# Fitting a helical minibinder to the SH3 domain of myosin-VIIb

The SH3 domain of human unconventional myosin-VIIb posed a problem of mixed chemistry. On its small surface, aromatic and aliphatic side chains lay close to charged groups and exposed backbone. A partner had to cover nonpolar atoms without depriving their polar neighbours of both water and hydrogen bonds.

Target sequence: ERSIFAMALQDRKATDDTTLLAFKKGDLLVLTKKQGLLASENWTLGQNDRTGKTGLVPMACLYTIPT

Starting sequence of the 94-residue minibinder: MSYKEAFSKIVRGEKPESEADLDNVAKLIGDGEKEDLNELIDIVKEEYKKGEISEDDMESVVRVLKFVRNNPDRLTLLQRREIIKARRMLLLNQ

Co-folded model of the target and the binder:
């Protein structure tokens, strides 16, 4: 099954809300799928390759790697 | 004109002479075998040893190259080329 990848365009610091993904600019994010199943086209679920953590990422903060 | 020399310049944050040079490096990484990626990782580490890049920059680039090397079944050849190109463009101010 092929993964979709994105790269973080800016930093996002960890917060009390553990559903939100933390990342640094340039981090590789592994997306399960790009879609609105999470109730918004503005957010997607991704895993930060560097930290191994999974959480929600604002679409505005990422650059999706072309296929 | 060595692709390895072009890659070293890109790692140092130097602008390649043309977009074609960036594309050629991306193709080497995208089409390369595991050994080619290992060699590129060594180049990044050598630039760090020379004092040309920070430890943080070296670790960041090496992590991306290792991800590409270690996940051949998760990436198409085009994704390999684009992920390295995007990484370089975002972090090395290209």
């Amino acid at each position: 099954e092929r993964s979709i990848f994105a790269m973080a365009l800016q930093d996002r610091k960890a917060t009390d809300d553990t559903t939100l993904l933390a990342f640094k600019k340039g981090d590789l994010l592994v997306l399960t799928k790009k879609q609105g199943l999470l109730a918004s086209e503005n957010w997607t679920l991704g895993q930060n390759d560097r930290t191994g953590k999974t959480g929600l990422v604002p679409m505005a903060c990422l650059y999706t790697i072309p296929t | 004109m060595s692709y390895k020399e072009a890659f070293s310049k890109i790692v140092r944050g130097e602008k390649p002479e043309s977009e074609a040079d960036l594309d050629n490096v991306a193709k080497l990484i995208g089409d390369g075998e595991k050994e080619d990626l290992n060699e590129l990782i060594d180049i990044v580490k050598e630039e760090y040893k020379k004092g040309e890049i920070s430890e943080d920059d070296m670790e960041s680039v090496v992590r991306v190259l290792k991800f590409v090397r270690n996940n051949p079944d998760r990436l198409t050849l085009l994704q390999r080329r684009e992920i390295i190109k995007a990484r370089r463009m975002l972090l090395l101010n290209q």

All structures and effects on binding described here were computed, and none was measured. Each round made one or two replacements in the best design so far and was judged against it.

## Round 1: R63K + Q79E

With R63K in helix 4 and Q79E in helix 5, the design became a poorer predicted binder. The first replacement kept a positive charge while exchanging guanidinium for an amine, and the second turned a neutral amide into a carboxylate. Neither this variant nor the starting design could be placed reliably on the target, so no contacts could explain the difference. The starting sequence was retained.

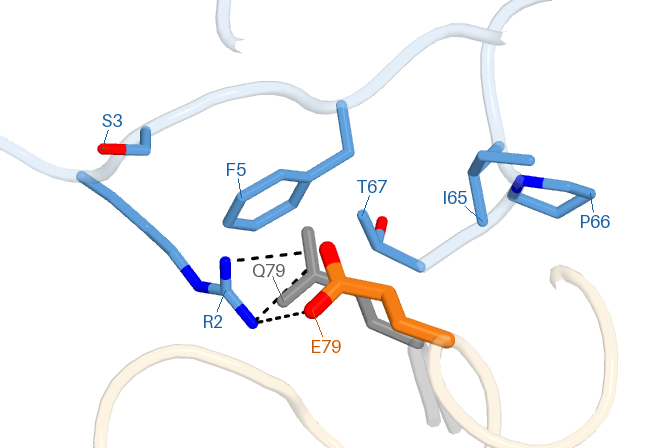
Binder replacement Q79E, with the old side chain gray, the new one orange, and target residues including S3, F5 and T67 blue. Each close-up shows one of several predicted models, with close polar atoms joined by dashes; the description keeps to bonds found in a majority of the models.

## Round 2: K27R + L40I

K27R in helix 2 and L40I in helix 3 made the modelled interaction much stronger. The binder now took up a defined position on the target, although neither R27 nor I40 made a consistent contact with it. Both replacements were conservative, and they may have acted through the binder's own fold. Their separate contributions remained unknown, and both were carried forward.

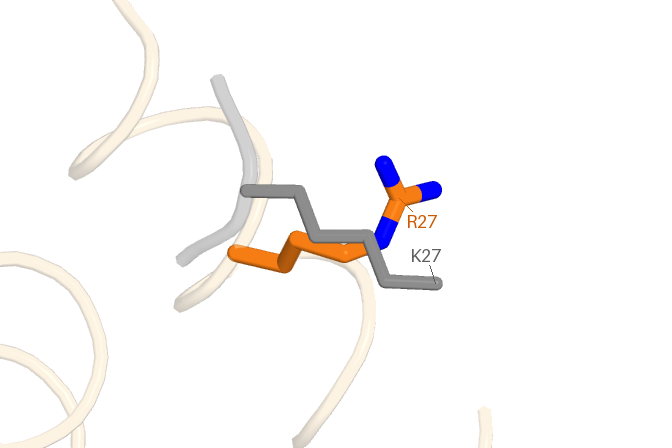
Binder replacement K27R, with no target residue near enough to be drawn.

## Round 3: T76D + L90V

The modelled interaction weakened when the loop replacement T76D was combined with L90V in helix 5. Binder T76 had rested against target R2, and D76 formed a salt bridge with it. V90 still met target M7 and K25, as leucine had. Elsewhere, binder Q79 moved from target F5 to T67, while binder E82 and the backbone of N93 gained hydrogen bonds to target Y63 and K25, respectively.

Exposed polar pairs compete with water, and these perhaps failed to compensate for a shorter side chain at position 90 and less coverage of target F5. The pair was discarded.

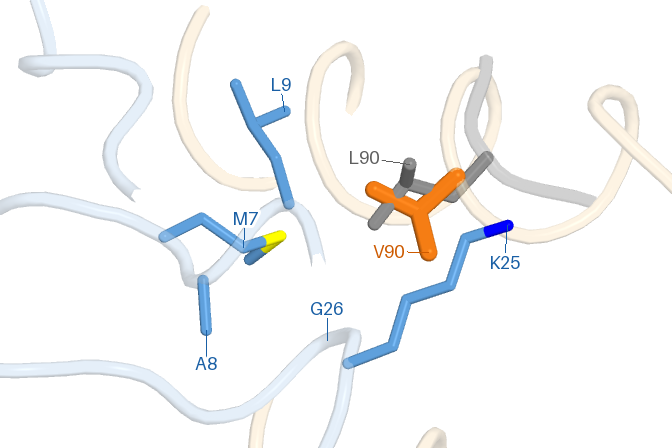
Binder replacement L90V beside target M7, A8, L9, K25 and G26.

## Round 4: S60F + R74K

S60F + R74K gave a far poorer predicted binder. In helix 4, binder S60 had just grazed target K25 and G26, while the binder's loop residue R74 had brushed target S3, F5 and V30. Afterwards, no dependable binding arrangement was found. A phenyl ring may have been too large for the space around serine, or lysine may have been an inadequate substitute for arginine. Neither replacement was kept.

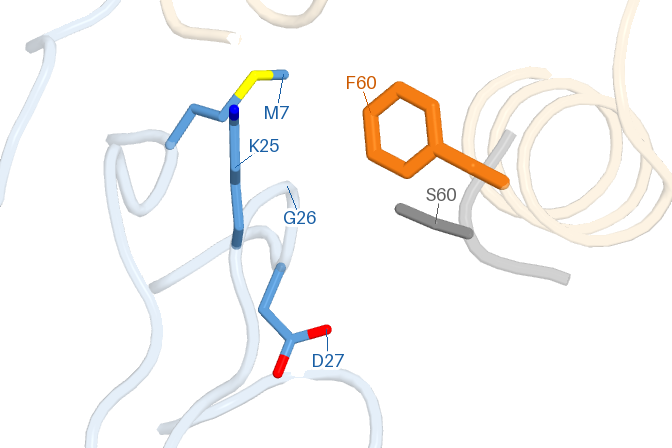
Binder replacement S60F near target M7, K25, G26 and D27.

## Round 5: R63V + F67L

Two replacements in helix 4, R63V + F67L, left the modelled interaction much weaker. Binder R63 had lain against target R50, bringing two positive charges together, and binder F67 had contacted target F5, L28 and D49. The variant no longer had a well-defined position on the target.

Any relief of repulsion was apparently outweighed, possibly by the loss of the aromatic ring or by valine's low preference for helices. The pair was rejected.

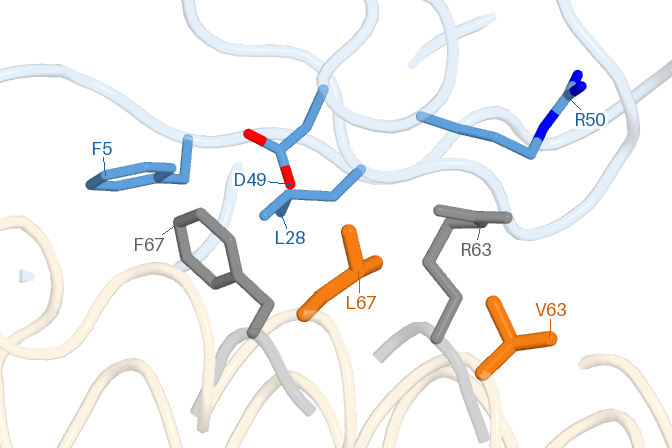
Binder replacements R63V and F67L with target F5, L28, D49 and R50.

## Round 6: R74I

R74I alone produced a far poorer predicted binder. Arginine's glancing contacts with target S3, F5 and V30 gave way to an uncertain placement of the whole binder. Such light contacts hardly explained so large a loss, and arginine may instead have supported the shape of its loop. This made R74K a plausible contributor in round 4, without proving it. R74 stayed.

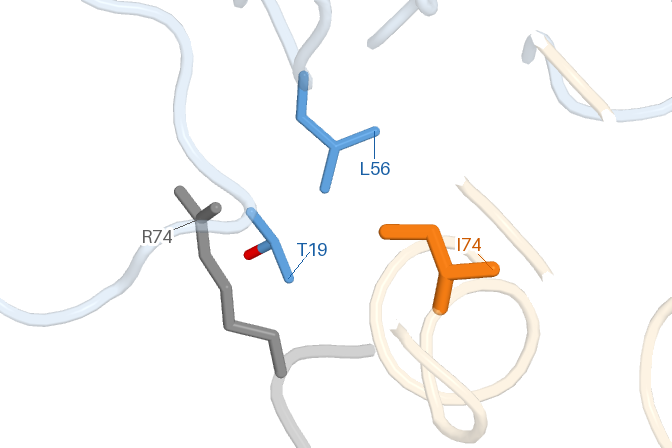
Binder replacement R74I, with the old binder superimposed on the new pose and target T19 and L56 drawn.

## Round 7: R87H + L90M

In helix 5, R87H + L90M weakened the modelled interaction. Binder R87 had leaned on target M7 and G26; histidine kept the M7 contact and hydrogen-bonded to the G26 backbone. Binder M90 retained leucine's contacts with target M7 and K25, reached L9, and added a backbone hydrogen bond to K25. Binder V64, F67 and D73 also gained contacts with target L28, V30 and R2, respectively.

Earlier in helix 5, however, binder L78, Q79 and E82 lost their respective contacts with target T67, F5 and P66. Gains at one end of the helix seemed to have cost it the fit at the other, and the pair was dropped.

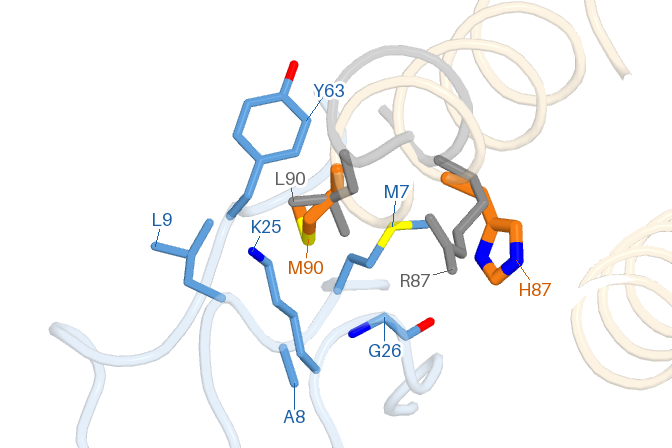
Binder replacements R87H and L90M among target residues including M7, L9, K25 and G26.

## Round 8: M58E

M58E, in helix 4, yielded a far better predicted binder. Neither methionine nor glutamate consistently touched the target, but binder V64 gained a nonpolar contact with target L28. That contact had also appeared in the poorer variant of round 7, so it did not guarantee improvement. Glutamate may have suited this part of the helix better and helped to position its binding face. M58E was carried forward.

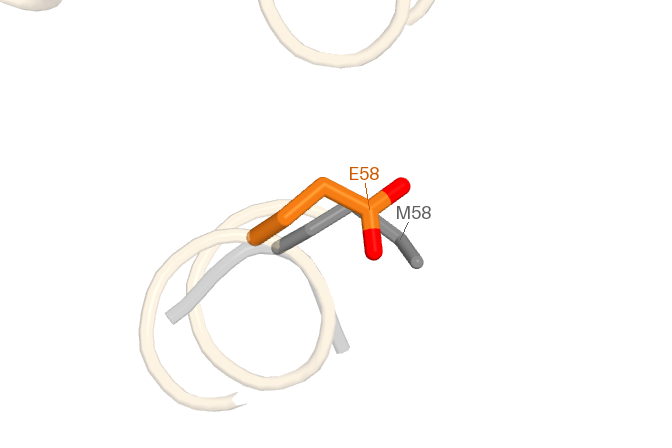
Binder replacement M58E, with no target residue within drawing range.

## Round 9: Q79F

After Q79F in helix 5, the modelled interaction was much weaker. Glutamine had done two jobs, hydrogen-bonding to the backbone of target S3 and lying against target F5. With phenylalanine, the binder could not be placed with any certainty. The larger ring could not supply that hydrogen bond, which suggested that this position depended on polar chemistry as well as shape. Q79 was retained.

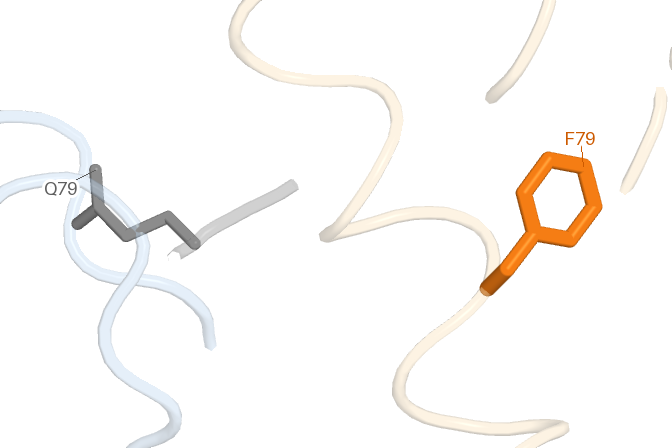
Binder replacement Q79F, with the old binder superimposed on the new pose and no target residue close enough to show.

## Round 10: N70D + R88L

N70D in helix 4 and R88L in helix 5 together strengthened the modelled interaction. Neither position made a lasting target contact before or after, and the only change at the interface was that binder V64 lost touch with target M7. The contacts therefore did not explain the gain. Both replacements made the binder's net charge more negative, so an indirect electrostatic effect was possible. Both entered the best design so far.

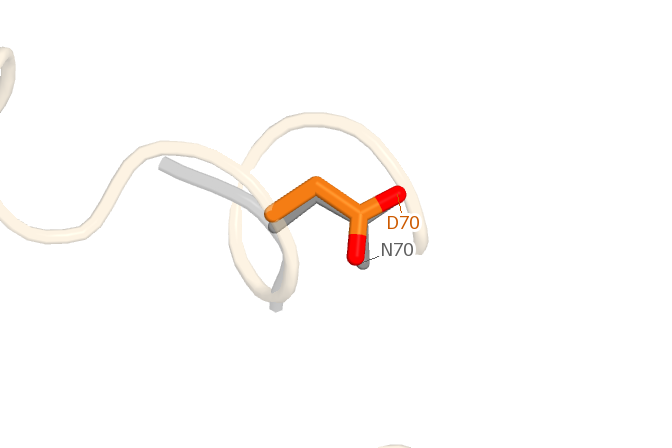
Binder replacement N70D, with no target residue near enough to appear.

## Round 11: L78R

L78R, early in helix 5, left the modelled interaction essentially unchanged. Arginine lay against target T67, as leucine had. Its methylene groups could plausibly provide a similar contact while its charged tip remained in water. With no clear advantage, the replacement was not adopted.

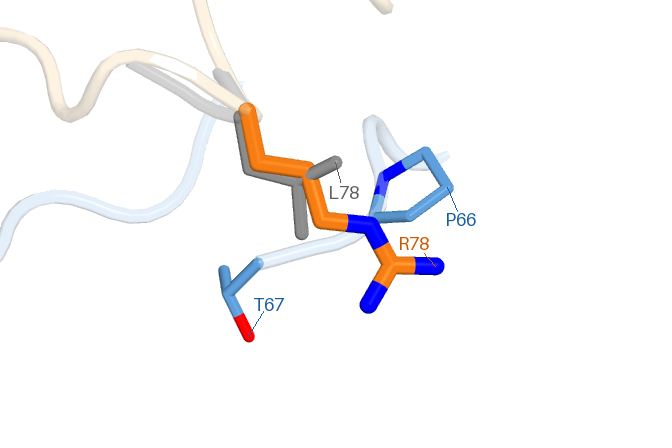
Binder replacement L78R next to target P66 and T67.

## Round 12: R63Y + L90Y

The design carrying R63Y + L90Y was a far poorer predicted binder. At binder position 63, tyrosine exchanged the like-charge contact with target R50 for a hydrogen bond to target D49. Binder Y90 kept the contacts with target M7 and K25 and extended to G26.

Although binder R87 gained a hydrogen bond to the backbone of target G26, both it and binder A86 lost target M7, and binder I83 lost target L28. The added rings may have lifted helix 5 away from the nonpolar surface, though neither could be blamed individually. Both were discarded.

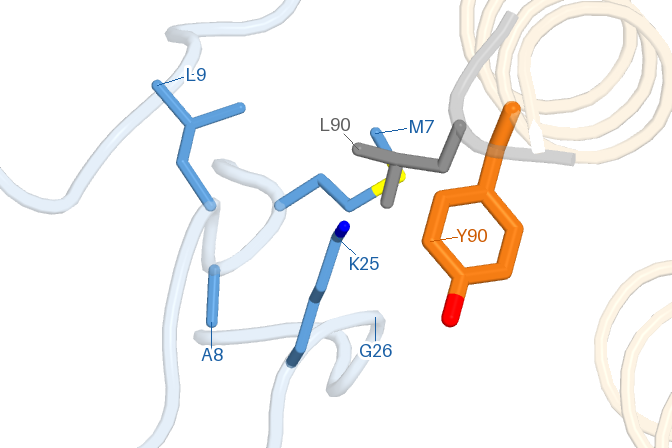
Binder replacement L90Y beside target M7, A8, L9, K25 and G26.

## Round 13: F67K + L78S

F67K + L78S gave about as good a predicted binder as the best design so far. In helix 4, K67 lost phenylalanine's contact with target F5 but kept those with L28 and D49, forming a salt bridge to the latter. Binder S78 replaced leucine's packing against target T67 with a hydrogen bond to its backbone. The backbone of binder R74 also gained a hydrogen bond to target R2, as did binder Q94 to target K25. Polar gains appeared to balance the lost nonpolar contact, and the pair was not adopted.

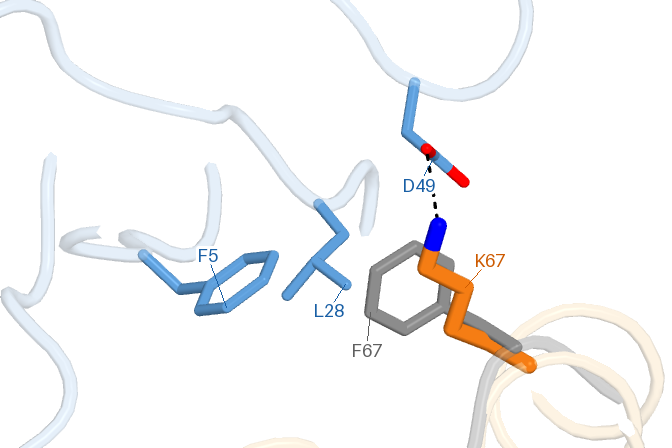
Binder replacement F67K with target F5, L28 and D49.

## Round 14: D70N

Restoring asparagine through D70N made little difference to the modelled interaction. Neither side chain at this helix 4 position held a target contact, although binder R74 now settled against target F5. Because the variant still carried L88, the result suggested that R88L had supplied most of the gain in round 10. D70 remained in place.

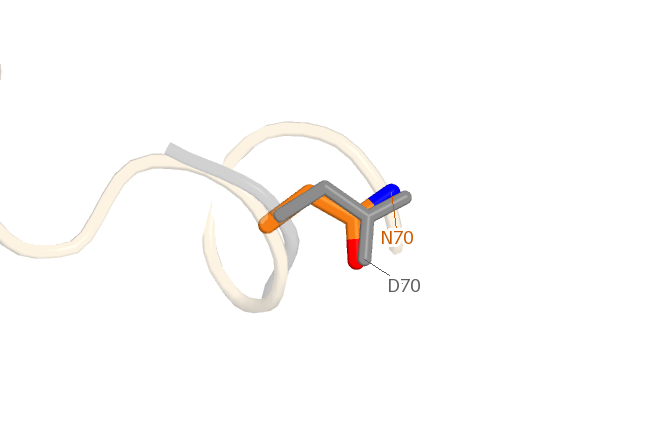
Binder replacement D70N, with no target residue close enough to be drawn.

## The final design

The best design overall came from round 10. It carried K27R + L40I + M58E + N70D + R88L and was a far better predicted binder than the start, with a confidently modelled interface.

Final sequence: MSYKEAFSKIVRGEKPESEADLDNVARLIGDGEKEDLNEIIDIVKEEYKKGEISEDDEESVVRVLKFVRDNPDRLTLLQRREIIKARLMLLLNQ

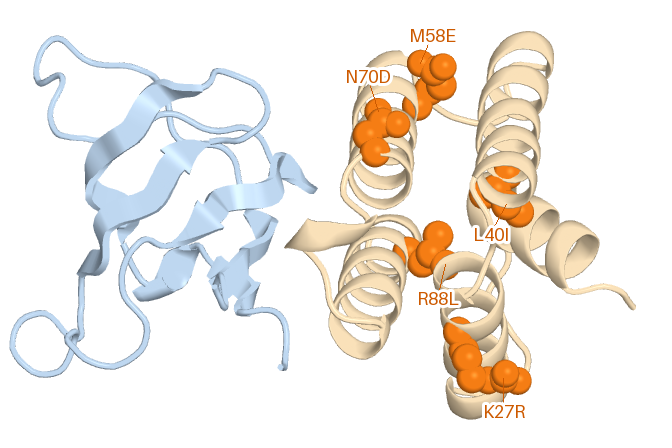
The whole final complex, with the target pale blue, the binder pale orange, and side chains that differ from the start as orange spheres.

## What this target wanted from a binder

The predictions favored helices 4 and 5 and their connecting loop laid across the target's nonpolar side chains. Aliphatic binder residues supplied much of the cover: V64 on target L28, L75 on F5, I83 on L28 and I65, the small A86 on M7 and Y63, and L90 on M7 and K25. Binder E82 and R87 added contacts with target P66 and M7, respectively.

Glutamine was favored at binder position 79, where it combined packing with a hydrogen bond to the target backbone, and arginine at position 74. Nonpolar replacement at either was very costly. Position 78 tolerated leucine or arginine, and position 67 accepted phenylalanine or, alongside S78, a lysine that reached target D49.

The predictions argued against trading away helix 5 packing for extra polar bonds, and every paired change involving binder R63 or L90 fared worse. All the retained replacements lay outside the steady contacts, so the favored approach was to preserve the binding face while adjusting the scaffold around it.